Engineer: The target is a four helix bundle protein from Chamaesiphon.

Target sequence: MYSSTAGVGSSLQRLKRFPDYQHNQLLILAGIEMTIAYELLETRYKIWHSIYWKRSNAATKFAVNKKMEGIAFDAGTSIIEAGRLLDRYYDEYGVDEHDRNNWAEIIRSLISANRWLKEQFGKDCDFKQLTIDL

Starting minibinder: MKELVRKMMEYMSPEDREEAEQLLKAVESFSPPEQKGLLERWIRNMIYKHPELADRFRDELLA

The predicted pose of the binder on its target:
């Protein structure tokens, strides 16, 4: 739940430690997508937390819920695009054997975050692409 | 859309501005549709974080 957001954040730090990160545009863009996803999930949590601690009418709650759904959709899109970028990197360059565990942890965290978003907000996030290459 | 990101950078924290510069540099390796999607999500994220930007860039955001 909350651990999926933390998982994306920790996996972003793992990605930034890859030797090629500073020099490969696929890894840099994947890192940017993961950053966007992390920040969107934090933003959604802050919005949710602010509205549930305050009194609000039904119209306000409806508008806030629609906003949170949009944020979740964008986060899910960024998670999927990060996975696609990492998959393209792997297809083109591969990953050295000693880095494969860290790579697998990054991919698993994106899959976990995608599943969590699907569970919370329905089927707007395409889970299928992230499971193909592990 | 890159031009909008550059204009928005004038109203951002140093950290967000650095991310925007890295974003603009990195997207040049992508096709135009991939650039557009990523830039749109980044812009929406900034608006979510700083809602006052929606009013300031209203015309550009509606275009």
């Amino acid at each position: 739940m909350y651990s999926s957001t933390a998982g994306v954040g920790s996996s972003l730090q793992r990605l930034k430690r890859f030797p090629d990160y500073q020099h490969n545009q696929l890894l840099i863009l994947a890192g940017i997508e993961m950053t966007i996803a992390y920040e969107l999930l934090e933003t959604r949590y802050k919005i949710w937390h602010s509205i549930y601690w305050k009194r609000s009418n039904a119209a306000t709650k409806f508008a806030v819920n629609k906003k949170m759904e949009g944020i979740a959709f964008d986060a899910g899109t960024s998670i999927i695009e990060a996975g696609r970028l990492l998959d393209r990197y792997y297809d083109e360059y591969g990953v050295d054997e000693h880095d494969r565990n860290n790579w697998a942890e990054i991919i698993r965290s994106l899959i976990s975050a995608n599943r969590w978003l699907k569970e919370q907000f329905g089927k707007d996030c395409d889970f299928k692409q992230l499971t193909i290459d592990l | 859309m890159k031009e909008l990101v550059r204009k928005m950078m004038e109203y951002m924290s140093p950290e967000d501005r650095e991310e925007a510069e890295q974003l603009l540099k990195a997207v040049e390796s992508f096709s135009p549709p991939e650039q557009k999607g990523l830039l749109e999500r980044w812009i929406r994220n900034m608006i979510y974080k700083h809602p006052e930007l929606a009013d300031r860039f209203r015309d550009e955001l509606l275009a």

All structures and outcomes here are computed, by predicting each complex and assessing its interface, rather than measured.

Would a candidate changing the binder's Leu23 to Val, Ala26 to Thr and Arg41 to Lys be preferred over the starting design?

Analyst: No, the starting design is predicted to bind far better and remains the parent. Its Leu23 and Ala26 rest on target Ile32 and Leu29, respectively. Its Arg41 forms a salt bridge with target Glu33, lies against Asp74 and Thr77, and hydrogen bonds to Ser78. The candidate cannot be placed reliably on the target, and this comparison cannot single out one replacement.

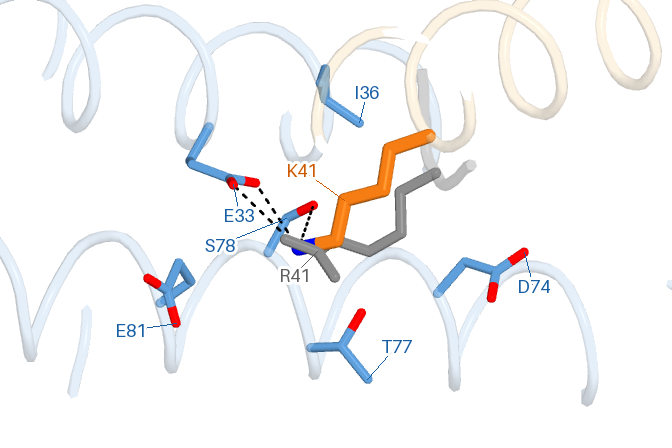
Binder Arg41 to Lys is shown with the old side chain in gray, the new one in orange, and target residues including Glu33, Asp74, Thr77 and Ser78 in blue. In every panel, a dashed line is a polar contact in that particular model; the description keeps to bonds found in a majority of the models.

Engineer: In what direction, if any, would Leu23 to Asp move binding?

Analyst: Sharply downward in the prediction, with no dependable bound arrangement. Leu23, on the binder's second helix, makes a hydrophobic contact with target Ile32. Aspartate probably pays heavily for shedding water beside a side chain that cannot compensate its charge.

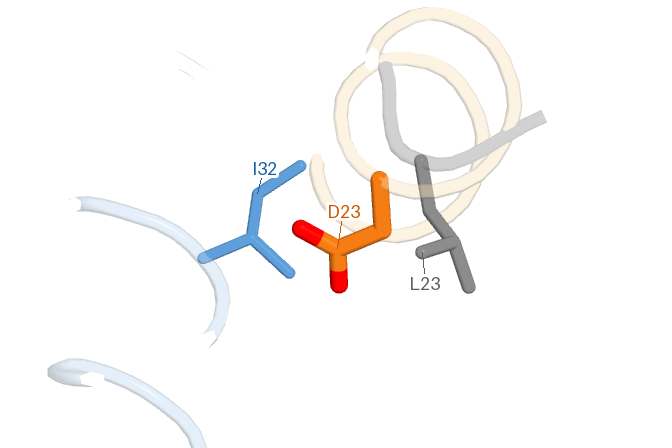
Binder Leu23 to Asp is overlaid on the parent's pose beside target Ile32.

Engineer: What's the binding outcome of Leu23 to Trp, Phe30 to Ala and Tyr48 to Leu?

Analyst: A predicted reduction. Trp23 keeps target Ile32 and adds Thr35. In the binder's loop, however, Phe30 covers target Leu26, Leu29 and Leu85, while alanine reaches only Leu29. On the third helix, Leu48 keeps target Ile71 but trades Leu40 and Lys67 for Thr43. Lost hydrophobic coverage may explain the decline, though the replacements are not separated.

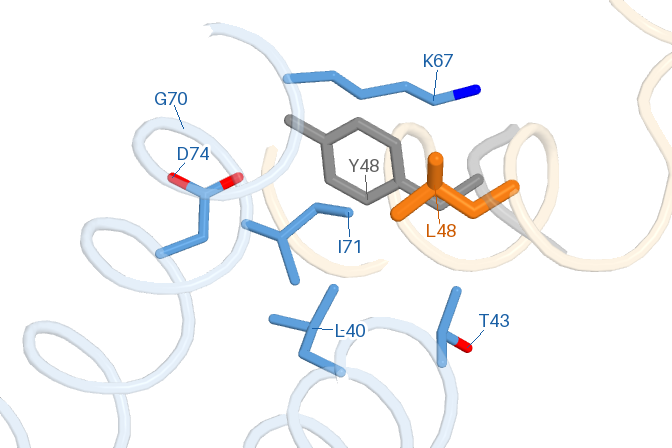
Binder Tyr48 to Leu is shown near target Leu40, Thr43, Lys67 and Ile71.

Engineer: Would Gln22 to Arg, Arg41 to Asp and Met46 to Gln be a step backward for this binder?

Analyst: Yes, predicted binding worsens greatly, and no trustworthy pose emerges. Gln22 only grazes target Ile28 and Ile32, as Met46 does Glu39. Asp41 is a plausible culprit, since it puts a negative charge where arginine pairs with target Glu33, but the others may contribute.

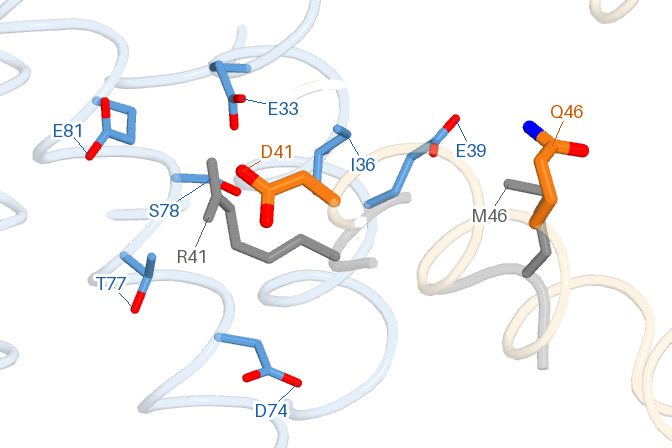
Binder Arg41 to Asp and Met46 to Gln are shown with target Glu33, Glu39, Asp74 and Glu81.

Engineer: Would Arg41 to Lys alone be preferred over the parent?

Analyst: No, the parent is expected to bind far better, and the candidate's placement is uncertain. Lysine keeps the positive charge, so charge alone seems insufficient. Arginine's broad, flat guanidinium group can donate hydrogen bonds in several directions, which may suit the surface around target Glu33.

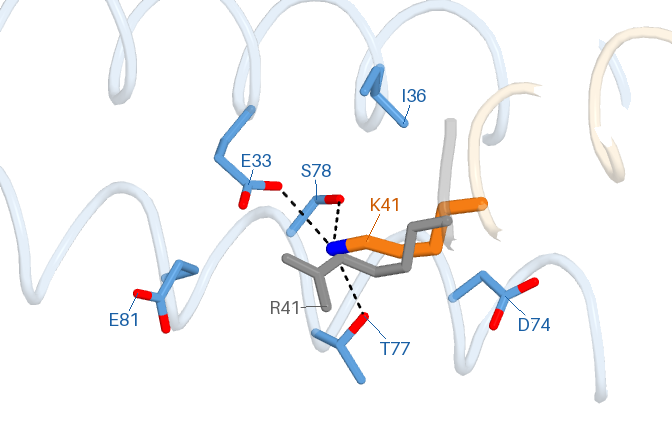
Binder Arg41 to Lys is shown among target Glu33, Asp74, Thr77, Ser78 and Glu81.

Engineer: Which way, if any, would Ala26 to Glu move binding?

Analyst: Far downward, as modelled. The small alanine on the binder's second helix sits against target Leu29. Glutamate yields no reliable complex, probably because a longer, charged side chain fits poorly against that nonpolar surface.

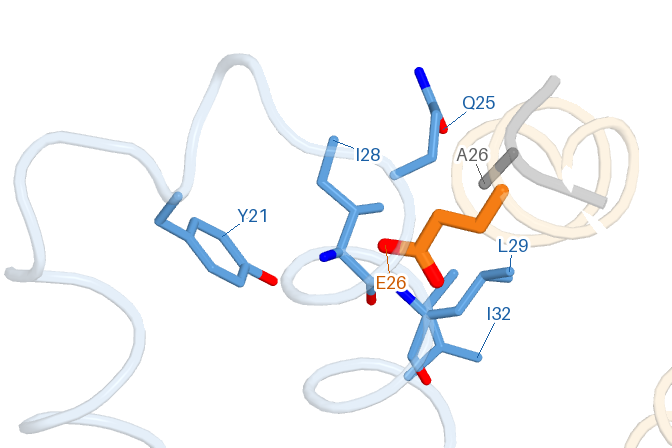
Binder Ala26 to Glu is overlaid on the parent's pose near target Gln25, Ile28 and Leu29.

Engineer: What's the outcome of Asn45 to Phe?

Analyst: No meaningful shift in predicted binding, so the parent stays. Asn45, on the binder's third helix, hydrogen bonds to target Glu39 and touches Leu40. Phenylalanine gives up the bond and lies across target Ile36, Glu39 and Leu40. The added packing may roughly repay the lost polar interaction.

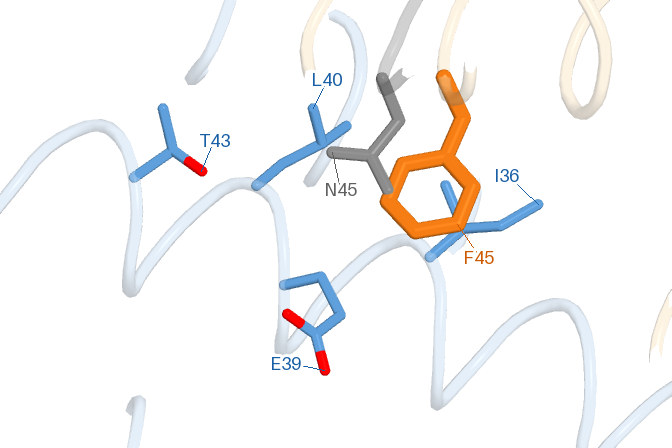
Binder Asn45 to Phe is shown with target Ile36, Glu39, Leu40 and Thr43.

Engineer: Would Gln22 to Thr be a step backward?

Analyst: No, a predicted step forward, and this candidate becomes the parent. Both side chains, on the binder's second helix, merely brush target Ile28 and Ile32, so the contacts do not explain the gain.

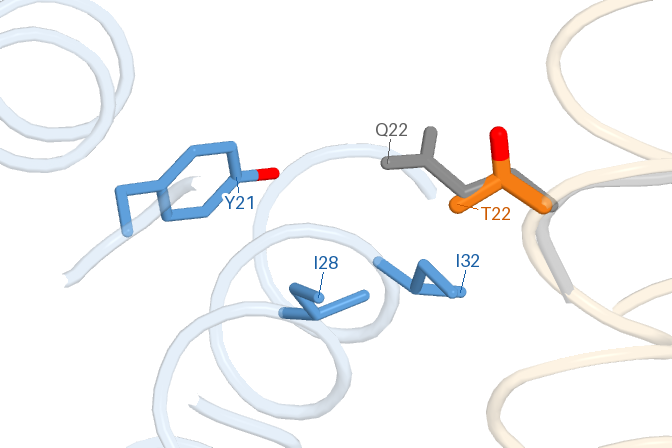
Binder Gln22 to Thr is shown near target Tyr21, Ile28 and Ile32.

Engineer: Would Leu38 to His be preferred over this new parent?

Analyst: Yes, it is predicted to bind better and is carried forward. Leu38, on the binder's third helix, simply leans on target Glu33. Histidine hydrogen bonds to that glutamate and also meets target Leu29, so its polar ring seems suited to a boundary between charged and hydrophobic surface. Binder Val27 also gains target Leu29, while binder Arg41 loses target Asp74, Thr77 and Ser78.

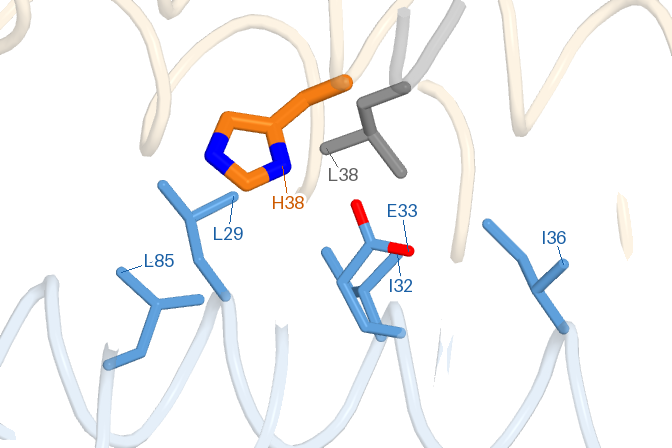
Binder Leu38 to His is shown with target Leu29, Glu33 and Leu85.

Engineer: With His38 in place, in what direction would Arg41 to Lys move binding, if at all?

Analyst: Steeply downward again in the prediction, with no credible pose. The parent's Arg41 now contacts target Glu81 and keeps its salt bridge to Glu33. That bridge is common to both parents, which suggests that the way arginine engages Glu33 matters more than its earlier contacts.

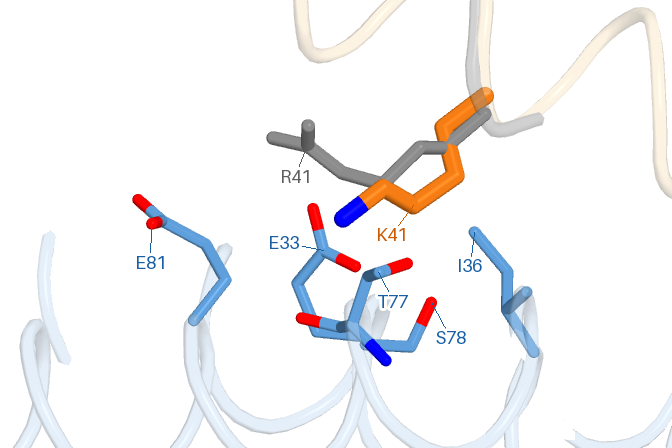
Binder Arg41 to Lys is shown near target Glu33, Ile36 and Glu81.

Engineer: What does Glu34 to Val do to binding?

Analyst: No meaningful shift is predicted, and Glu34 stays. On the binder's third helix, it forms a salt bridge with target Arg88, whereas valine finds no lasting partner. The bridge apparently adds little, as often happens when water competes for both charges.

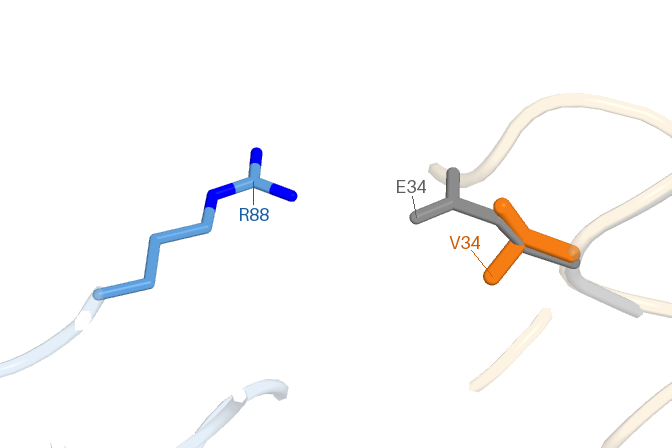
Binder Glu34 to Val is shown beside target Arg88.

Engineer: Would Glu19 to Gln, His38 to Met and Asn45 to His set the binder back?

Analyst: Yes, modelled binding worsens. Gln19 removes a negative charge near target Glu39 and moves from Thr35 to Ile32. Met38 keeps target Leu29 but loses Glu33, including the hydrogen bond. His45 still bonds to target Glu39 but leaves Leu40. Any of these changes could contribute.

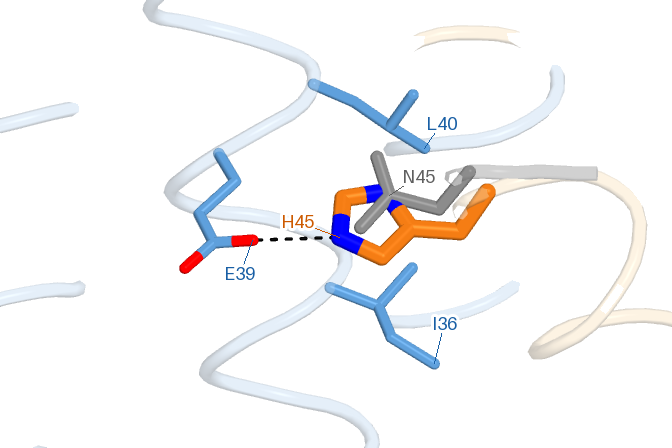
Binder Asn45 to His is shown with target Ile36, Glu39 and Leu40.

Engineer: Would Asn45 to His by itself be preferred over the parent?

Analyst: No, the parent is predicted to bind better. Histidine retains target Ile36 and the hydrogen bond to Glu39 but loses Leu40, and binder Lys49 no longer rests against target Glu39. Phenylalanine is tolerated here in an earlier parent, so bulk alone is an unlikely cause; the bond may hold histidine's ring at an awkward angle. This replacement could account for the previous decline, leaving Met38's effect unresolved.

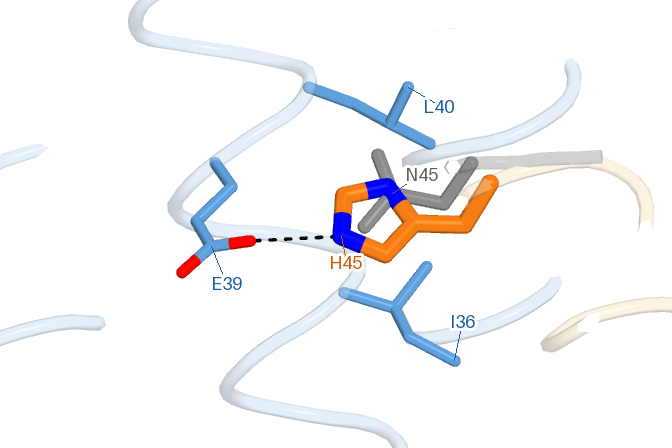
Binder Asn45 to His is shown beside target Ile36, Glu39 and Leu40.

Engineer: In what direction, if any, would Phe30 to Tyr move binding?

Analyst: Downward, by prediction. The binder's loop phenylalanine spans target Gln25, Leu26, Leu29 and Leu85. Tyrosine keeps only Leu26 and Leu29, and binder Val27 also comes away from target Leu29. The added hydroxyl probably keeps the ring from settling into this largely nonpolar patch.

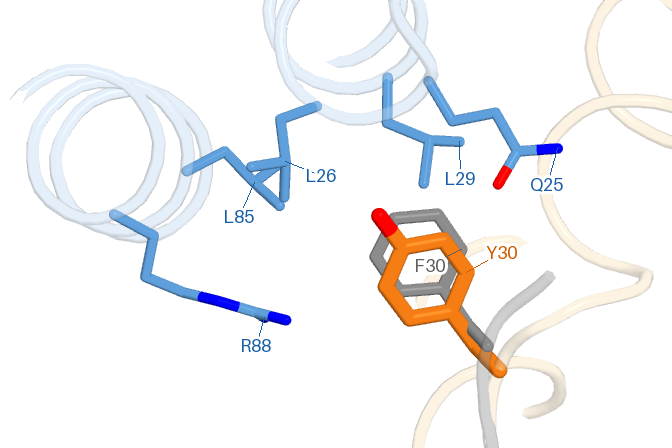
Binder Phe30 to Tyr is shown among target Gln25, Leu26, Leu29 and Leu85.

Engineer: What's the binding outcome of Arg44 to Val?

Analyst: No real change is computed, so the parent is kept. Arg44, on the binder's third helix, has only a glancing contact with target Asp74 in this parent, and so does valine. There seems to be little to lose.

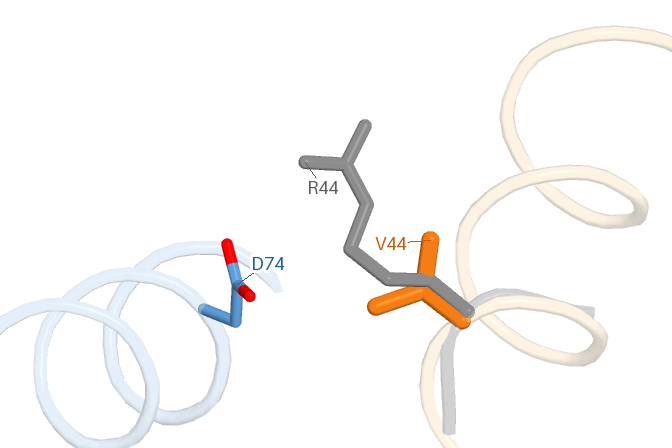
Binder Arg44 to Val is shown near target Asp74.

Engineer: Would His38 to Asn be a step backward?

Analyst: Yes, predicted binding worsens greatly, and the complex cannot be modelled with confidence. Histidine lies against target Leu29 while hydrogen bonding to Glu33. Asparagine can also donate hydrogen bonds, but may lack the reach. Since leucine supports a pose without that bond, asparagine probably lacks the necessary packing surface too.

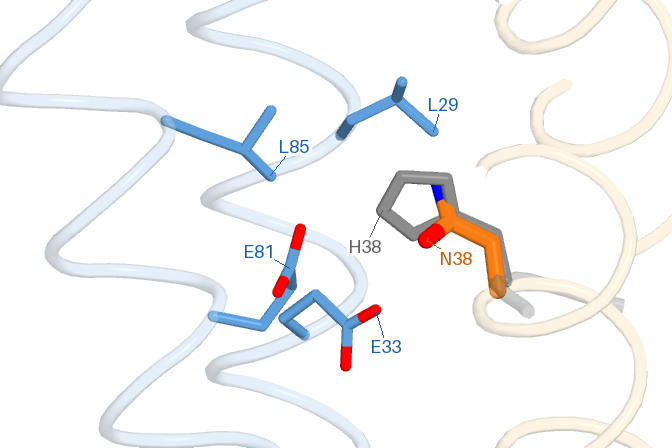
Binder His38 to Asn is shown with target Leu29, Glu33, Glu81 and Leu85.

Engineer: Would a candidate with Glu19 to Met, Trp42 to Phe and Tyr48 to Arg be preferred over the parent?

Analyst: Yes, it is expected to bind better, and all three replacements are kept. Met19, on the binder's second helix, retains target Thr35, adds Ile32 and removes a like charge near Glu39. Phe42 sits on target Ile36, as tryptophan does. Arg48 keeps target Leu40 and hydrogen bonds to Thr43, giving up tyrosine's contact with Ile71 and bond to Asp74. Less repulsion and more hydrophobic contact could explain the gain, but no replacement can be credited individually.

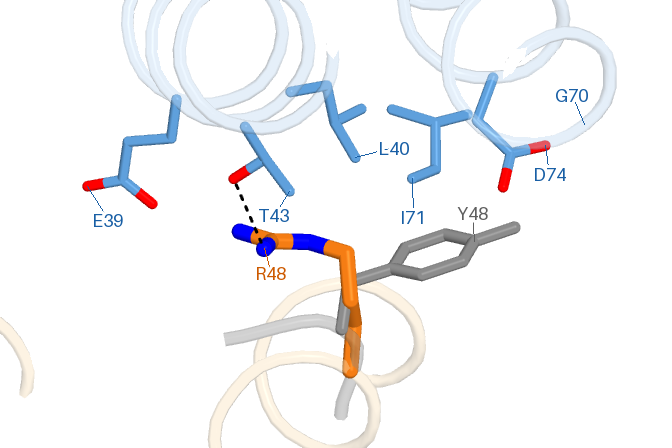
Binder Tyr48 to Arg is shown near target Leu40, Thr43, Ile71 and Asp74.

Engineer: Which way, if any, would Leu23 to Trp, His38 to Tyr and Asn45 to Ile move binding?

Analyst: Far downward in the prediction. Trp23 spreads from target Ile32 onto Leu29 and Glu33. Tyr38 keeps target Leu29 and Leu85 but loses the hydrogen bond to Glu33, and Ile45 keeps target Ile36 but loses the bond to Glu39. Binder Phe30 also leaves target Leu85, and binder Phe42 leaves target Ile36. The larger rings may displace their neighbours, though the individual effects are unknown.

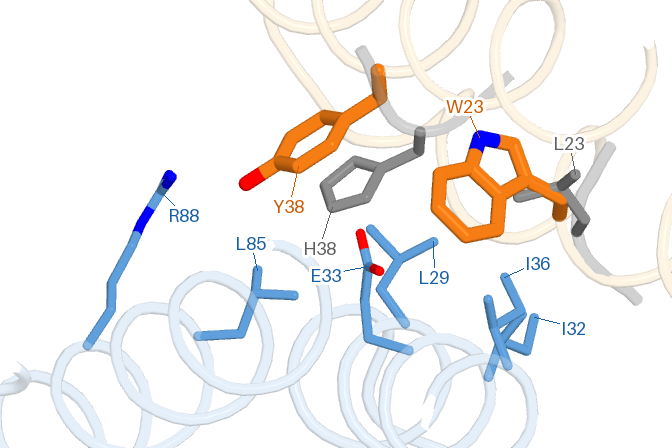
Binder His38 to Tyr and Leu23 to Trp are shown with target Leu29, Ile32, Glu33 and Leu85.

Engineer: Which design comes out best overall?

Analyst: The one carrying Glu19 to Met, Gln22 to Thr, Leu38 to His, Trp42 to Phe and Tyr48 to Arg. It is predicted to bind far better than the start, with a confidently modelled interface.

Final sequence: MKELVRKMMEYMSPEDREMAETLLKAVESFSPPEQKGHLERFIRNMIRKHPELADRFRDELLA

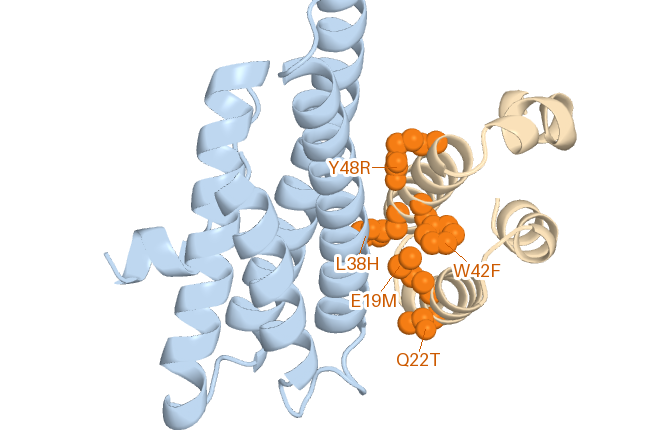
The whole final complex is shown with the target in pale blue, the binder in pale orange, and side chains that differ from the start as orange spheres.

Engineer: What does this target want from a binder?

Analyst: The predictions favor nonpolar coverage of target Leu26, Leu29, Ile32, Ile36 and Leu85. The binder supplies it with phenylalanine at 30, a small alanine at 26, leucine at 23, valine at 27 and an aromatic ring at 42. Beside that patch, they favor specific partners for target Glu33: arginine at binder position 41, and histidine at 38, which both packs and hydrogen bonds.

Binder Thr22 helps for reasons the contacts leave open, while Met19, Phe42 and Arg48 are supported only as a group. Position 45 accepts asparagine or phenylalanine, and positions 34 and 44 each tolerate valine, so a visible salt bridge need not be an important one.

The predictions argue against acidic residues at binder positions 23 and 26, histidine at 45, and combining Trp23, Tyr38 and Ile45. They also warn against replacements that look conservative at the heart of the interface: tyrosine at 30, asparagine at 38 and lysine at 41.